Designing a nanobody against a HypC/HybG/HupF family chaperone

This site poses a problem of mixed chemistry. Its strands and loops put phenylalanine, leucine and valine beside histidine, asparagine and serine, so a binder has to cover greasy surface without burying polar groups that lack a partner. The target was a HypC/HybG/HupF family hydrogenase formation chaperone from an Acidimicrobiia bacterium, and the binder was a 126-residue nanobody. Nothing was measured experimentally: all structures and binding effects here are computational predictions.

Target sequence: MCIGVPGQIVSISEAHAIVDFNGTSRNVSLLTLPEALAGDWIIAHSGFAVKRISPEEATESIKYLVDALDGPDVGSNTEGSIV

Starting nanobody: QVQLQESGGGLVQAGGSLTLSCAVSGLTASDYLLGWFRQAPGKEREFVAAIFSSDGSAYYTDSVKGRFTISRDNAKNTVFLQMNSLKPEDTAVYYCAAIIHRYSPSTGTYYDDVYWGQGTQVTVSS

A model of the two together, with the target as the first chain:
Amino acid sequence: MCIGVPGQIVSISEAHAIVDFNGTSRNVSLLTLPEALAGDWIIAHSGFAVKRISPEEATESIKYLVDALDGPDVGSNTEGSIV
Amino acid sequence: QVQLQESGGGLVQAGGSLTLSCAVSGLTASDYLLGWFRQAPGKEREFVAAIFSSDGSAYYTDSVKGRFTISRDNAKNTVFLQMNSLKPEDTAVYYCAAIIHRYSPSTGTYYDDVYWGQGTQVTVSS
């Protein structure tokens, strides 16, 4: 399950988007965020775009994710202090 | 078969409140979105609010945040939209929907499997 990993819309077709989630492309429905445009950063839930976020918010979220993966304990939530 | 039936629409004065209900039956998927959409005269249908079956999280279009609340009654499989501080621009037919984002292995494509209610009219007079 994705816990708020941001994705950037690459392309839009027929109320669906191809969204890049940190190097992995996924199809996402835009029924819940029809104003979204290519290049926008979004949060997805269960295959639906639910929120646009600023590029700054997206960068911060990615930075926290990358920092958590660099931690020495990958099977634990010891990096929860960043949150 | 999935069936959705809305109720609670009507005429209300600006600043007033109204609660819409949607009785849902026949759901077979375990992970779906229940939501409200609306269509004003001469406009496209627009998203209003959604609640996810998986974790109960709720999302709203910007124009209704702080005024509308979506909720559900797990025991009755009913979804509600509490509309407060209503404005004339909220006038629309409101549709309840159940939506599943599906993948078709046979075609290799994604699609939205959407089940709509009949709609209920909400009219907000100034």

Numbering runs sequentially along each chain, with no antibody scheme. Mutations are always in the nanobody, and target residues are labelled as such. Each candidate was made from the running best and compared with it.

1. D112S, in CDR3, ranked lower than the starting design. The aspartate had hydrogen bonded to target S29 and rested against target L31. The serine candidate could not be placed reliably on the target, so its contacts were unknown. Serine is shorter and uncharged, and may have been a poorer partner for the S29 hydroxyl.

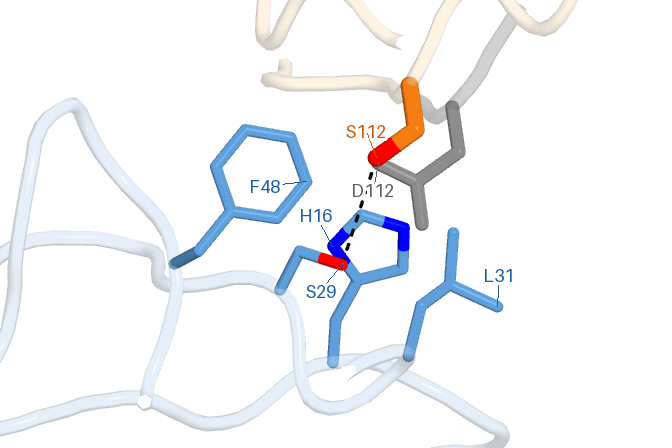
D112S near target H16, S29, L31 and F48, with the old side chain gray, the new one orange and target residues blue. Throughout, dashed lines are the polar contacts of just the one model drawn; the discussion ignores those that don't recur across predictions.

2. Pairing S54G with Y59A in CDR2 gave a lower rank. S54 had only grazed target H45 and S46, whereas the Y59 ring had lain against target H45 and V50. No dependable binding arrangement emerged. Removing the ring seemed the likelier cause, although glycine could also have loosened the loop.

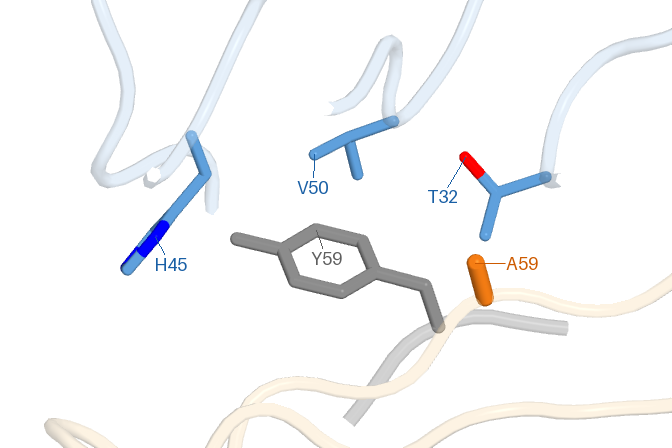
Y59A with target T32, H45 and V50.

3. Y110W, in CDR3, ranked higher and became the running best. Both tyrosine and tryptophan sat against target N27, so the partner was unchanged. The broader indole may have covered the asparagine's flat amide more fully.

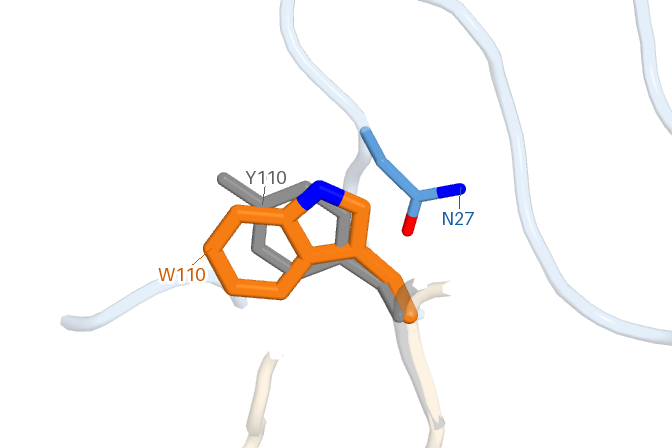
Y110W beside target N27.

4. With H101Q, T107Y and W110Y together in CDR3, the candidate ranked lower. H101 had hydrogen bonded to both the backbone and side chain of target N27 while fitting against target S29, G47 and F48. Glutamine kept the G47 and F48 contacts but bonded to the G47 backbone instead. Y110 only brushed target H16 and N27, and position 107 stayed clear of the target. A new hydrogen bond from nanobody T109 to target N27 evidently did not make up for the changes.

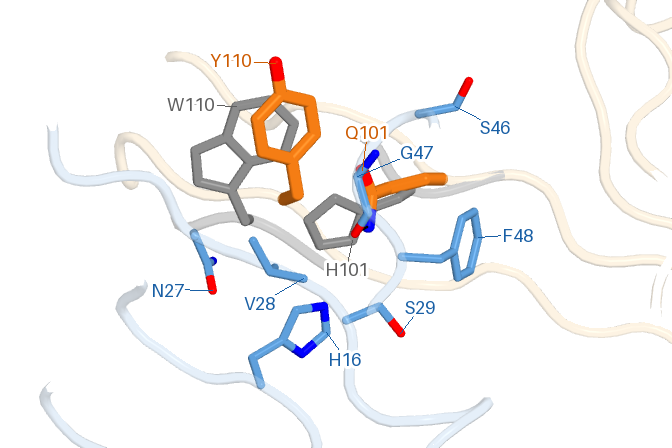
H101Q and W110Y, with target residues including N27, S29, G47 and F48.

5. Combining S57A in CDR2 with H101Q also ranked lower. Alanine still touched target H45 but could not make the serine's hydrogen bond. Q101 again left target N27 for the G47 backbone, while nanobody D112 gained a bond to target H16. The repeated shift suggested that glutamine could not reproduce the histidine ring's bridge between N27 and F48, though H101Q was never tested alone.

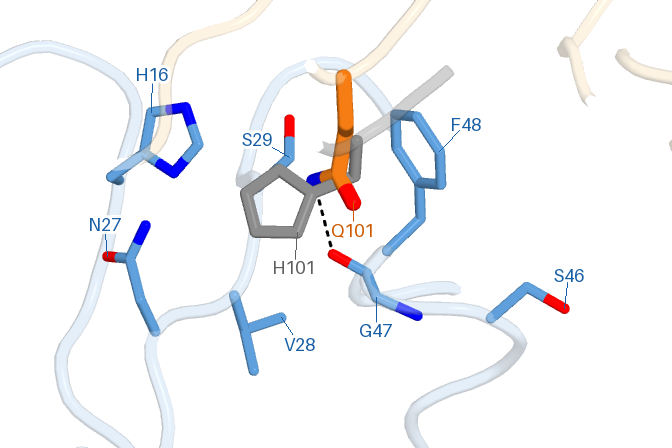
H101Q among target N27, V28, S29, G47 and F48.

6. The double mutation D55G and D112G ranked far lower. D55, in CDR2, had leaned on target H45 and hydrogen bonded to it, and D112 had engaged target S29 and L31. The model found no trustworthy placement for this candidate. Removing a polar anchor from each of two loops, while making both more flexible, was a plausible explanation.

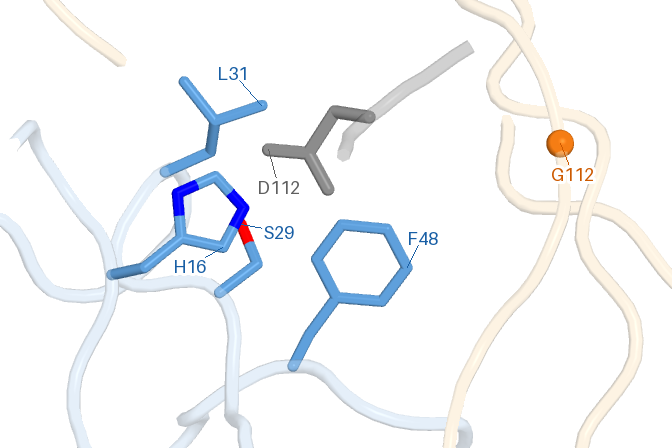
D112G, laid onto the earlier design's pose, near target H16, S29, L31 and F48.

7. D55Q with Y59S ranked lower. Glutamine preserved the hydrogen bond to target H45 and also reached target C2. Serine stayed against target V50, as tyrosine had, and added bonds to the backbones of target T32 and V50, while nanobody S57 lost its bond to target H45. The new polar contacts may have been too little compensation for losing the aromatic ring, the charge, or both.

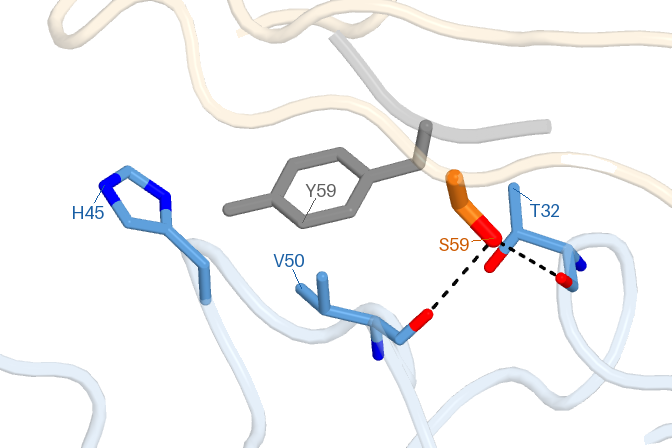
Y59S with target T32, H45 and V50.

8. F52Y, D55N and H101S together ranked far lower. F52, in CDR2, had nestled against target H45, S46, F48 and V50, with D55 bonded to target H45 and H101 to target N27. The predicted complex was too uncertain to read new contacts from. An added hydroxyl at a largely nonpolar contact, a neutralized aspartate and a missing histidine ring could each have contributed.

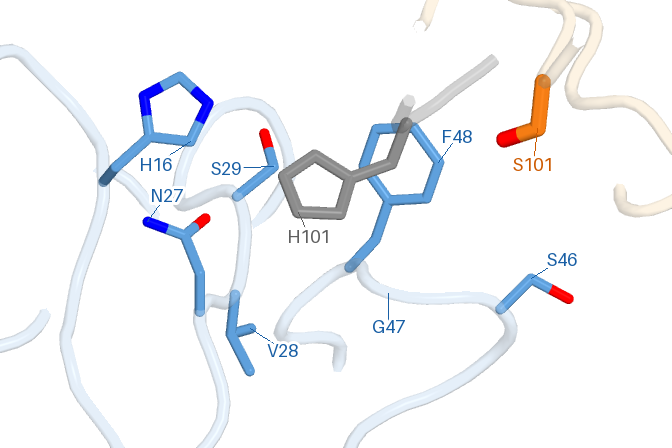
H101S, laid onto the earlier design's pose, near target N27, S29, G47 and F48.

9. I100R and D113E, both in CDR3, ranked higher, and the pair joined W110 in the running best. Arginine skimmed target F48 just as isoleucine had, and position 113 made no lasting contact in either form. The visible gain was that nanobody H101 now also touched target V28. The pair may have adjusted the loop's shape, but the contacts did not show which mutation mattered.

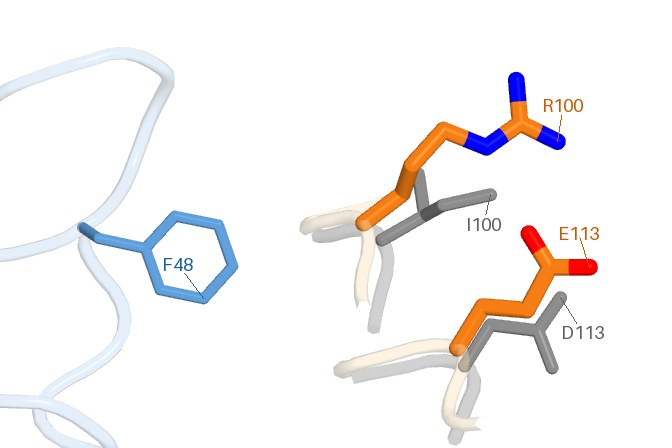
I100R and D113E, shown with target F48.

10. The candidate carrying D55E, W110I and Y111E ranked lower. Glutamate at 55 kept the hydrogen bond to target H45 but lost the snug fit against it. I110 touched target H16 as well as N27, and E111 gave up the tyrosine's faint contact with H16. Nanobody Y103 came to rest on target R26 and N27, and D112 switched its bond from target S29 to H16. CDR3 seemed to have settled differently, and any of the mutations could have carried the cost.

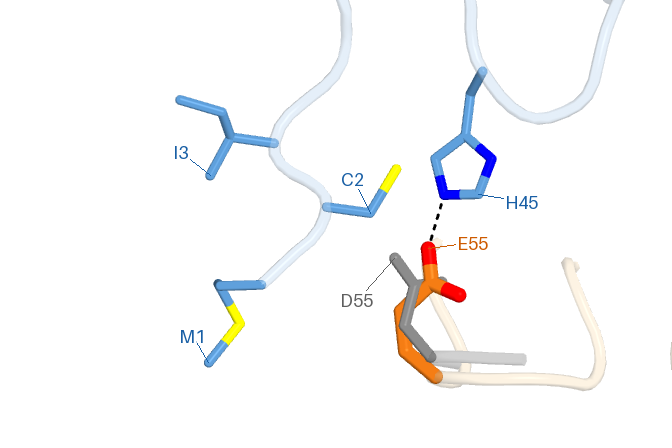
D55E near target M1, C2, I3 and H45.

11. On its own, W110E ranked lower. Glutamate still lay against target N27, and nanobody D112 gained a hydrogen bond to target H16. Merely reaching N27 was therefore insufficient. A flexible, charged side chain probably made a poorer cover for it than a broad ring.

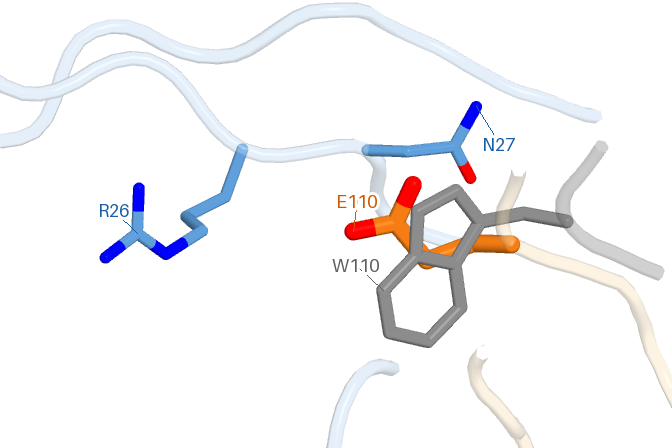
W110E beside target R26 and N27.

12. F52H, D55Y and Y59W, all in CDR2, left the rank about the same, and the running best stayed. H52 retained only target H45 from the phenylalanine's partners. Y55 abandoned the bond to H45 and leaned on target C2, while W59 remained on target V50. Larger rings may have offset the losses, but the contacts did not clearly explain the tie.

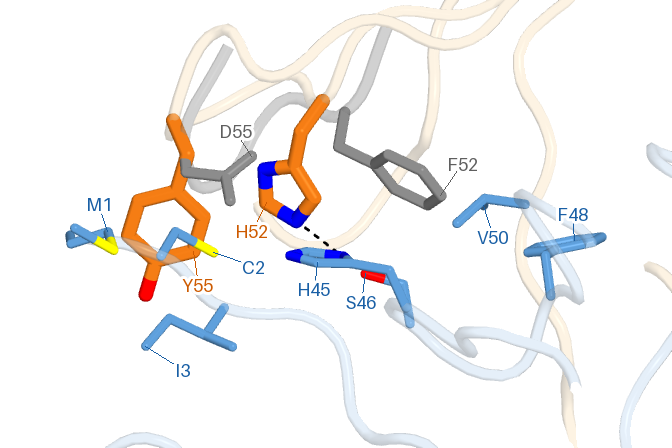
F52H and D55Y, with target residues including C2, H45, S46, F48 and V50.

13. S57A, T107Y and W110Y together ranked about level and were not kept. By now S57 only grazed target H45, as did its alanine replacement. Position 107 stayed off the target, and Y110 rested against target N27. With H101 intact, tyrosine was tolerable in this combination, which hinted that H101Q had been the liability in candidate 4 and that tryptophan's advantage depended on context.

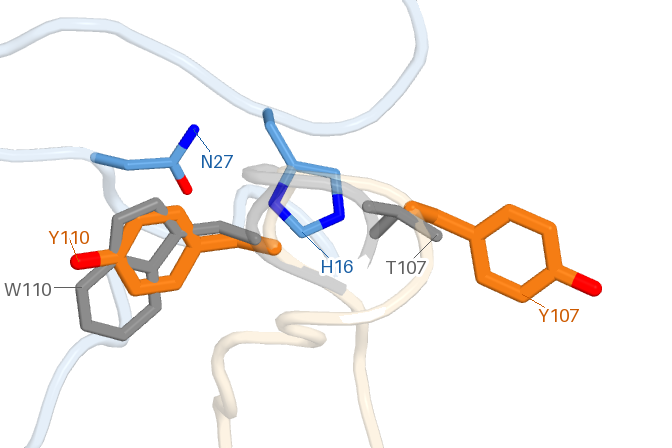
W110Y and T107Y, shown with target H16 and N27.

14. A lower rank followed Y59G with Y111F. Glycine kept only a trace of the tyrosine's contact with target V50, whereas position 111 brushed target H16 with either ring. This pointed to position 59, where alanine and serine had also appeared in lower-ranked candidates.

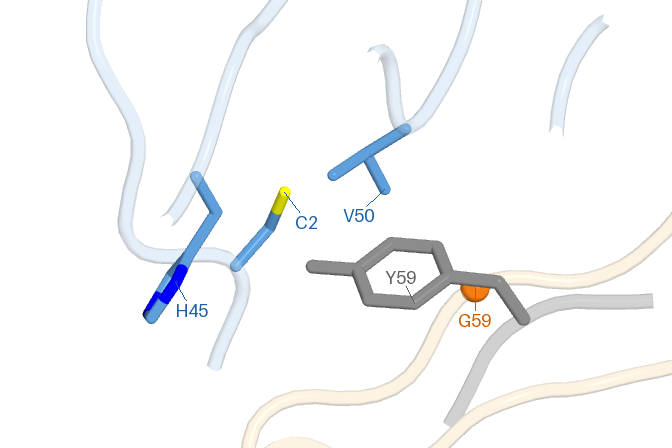
Y59G near target C2, H45 and V50.

15. S106R, in CDR3, made no real difference to the rank and was not carried forward. Neither side chain held any consistent contact with the target, so the added charge apparently had nothing there to act on.

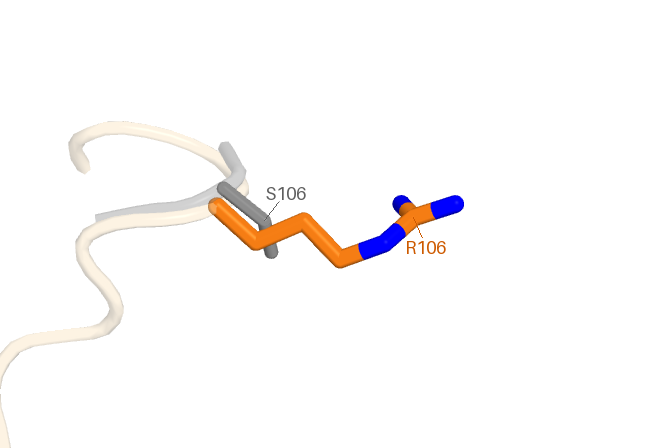
S106R, with no target residue close enough to be drawn.

16. Y59F plus D112S ranked lower. Phenylalanine preserved the contact with target V50, but S112 lost the hydrogen bond to target S29 and only skimmed target H16, S29 and L31. Nanobody D55 also sat less closely against target H45. Since D112S alone had ranked lower in candidate 1, it was the main suspect, though a cost from losing the tyrosine hydroxyl remained possible.

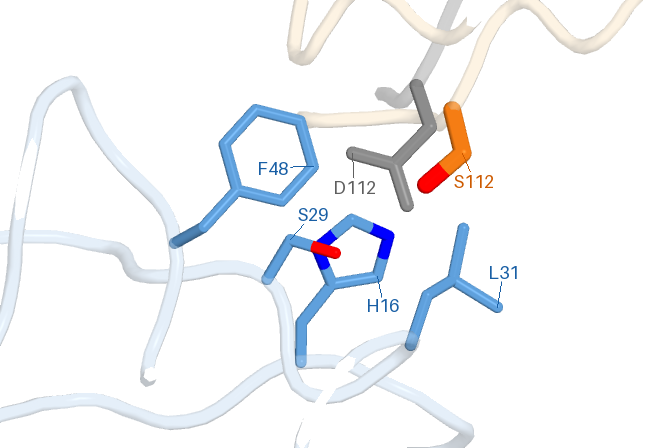
D112S with target H16, S29, L31 and F48.

17. S53T and S57A in CDR2, with V114I in CDR3, ranked higher, and all entered the running best. Position 53 stayed away from the target, and position 57 grazed target H45 as before. The longer isoleucine just reached target L31, which valine had not. That small nonpolar contact or better loop support might have helped, but the contacts explained little and no mutation could be credited individually.

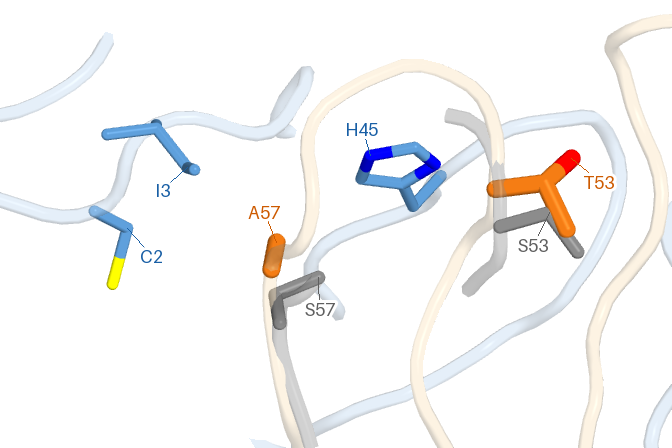
S57A and S53T near target C2, I3 and H45.

18. The single mutation D55F ranked far lower. Phenylalanine still lay against target H45 but could not replace the aspartate's hydrogen bond, and nanobody H101 lost its close fit against target N27. The polar pairing probably helped seat the nanobody in this design. Tyrosine at 55 had been tolerated in candidate 12, but it had leaned on target C2 and had different neighbours at 52 and 59.

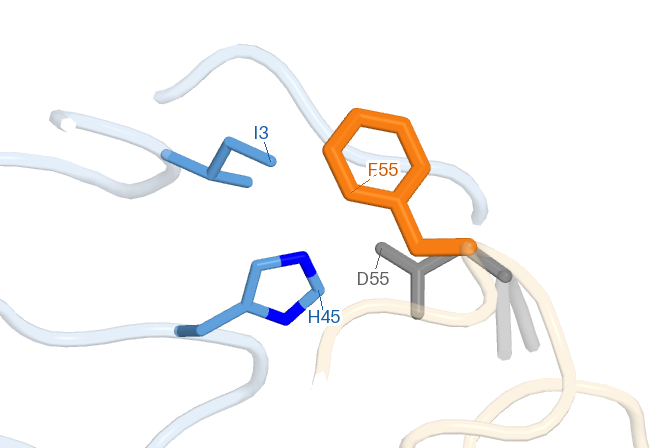
D55F beside target I3 and H45.

The overall best was candidate 17, carrying S53T, S57A, I100R, Y110W, D113E and V114I. It ranked far higher than the starting design, and its interface was predicted with confidence.

Final nanobody: QVQLQESGGGLVQAGGSLTLSCAVSGLTASDYLLGWFRQAPGKEREFVAAIFTSDGAAYYTDSVKGRFTISRDNAKNTVFLQMNSLKPEDTAVYYCAAIRHRYSPSTGTWYDEIYWGQGTQVTVSS

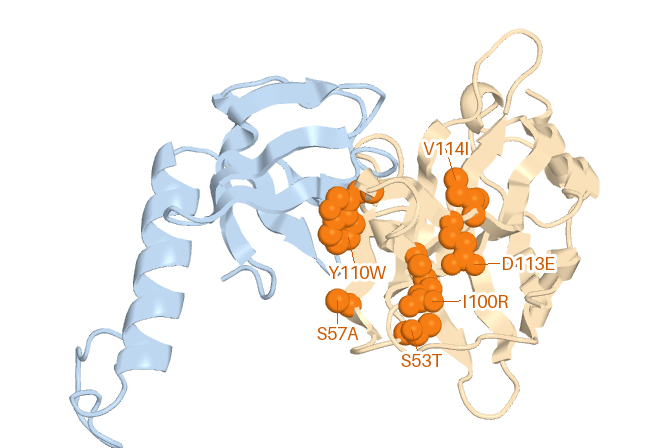
The whole final complex, with the target pale blue, the nanobody pale orange and side chains that differ from the start as orange spheres.

For this target, the predictions favored a nonpolar core flanked by well-placed polar side chains. Nanobody L33 and I99 covered target F48, I99 and framework F37 met target L31, and framework F47 met target T32, although none of these was varied. F52 spanned target H45, S46, F48 and V50. Aromatic rings were preferred at 59, over target V50, and at 110, against target N27, where tryptophan had the best support.

Among the polar positions, the predictions favored aspartate at 55 for target H45, histidine at 101 to bond with target N27 while touching F48, and aspartate at 112 for target S29. They argued against shortening 112, placing phenylalanine alone at 55 or putting glutamate at 110. Small residues at 59 and replacements of H101 also looked unfavorable, though only in combinations. New hydrogen bonds did not guarantee a higher rank, and the favored changes preserved these anchors while altering the residues around them.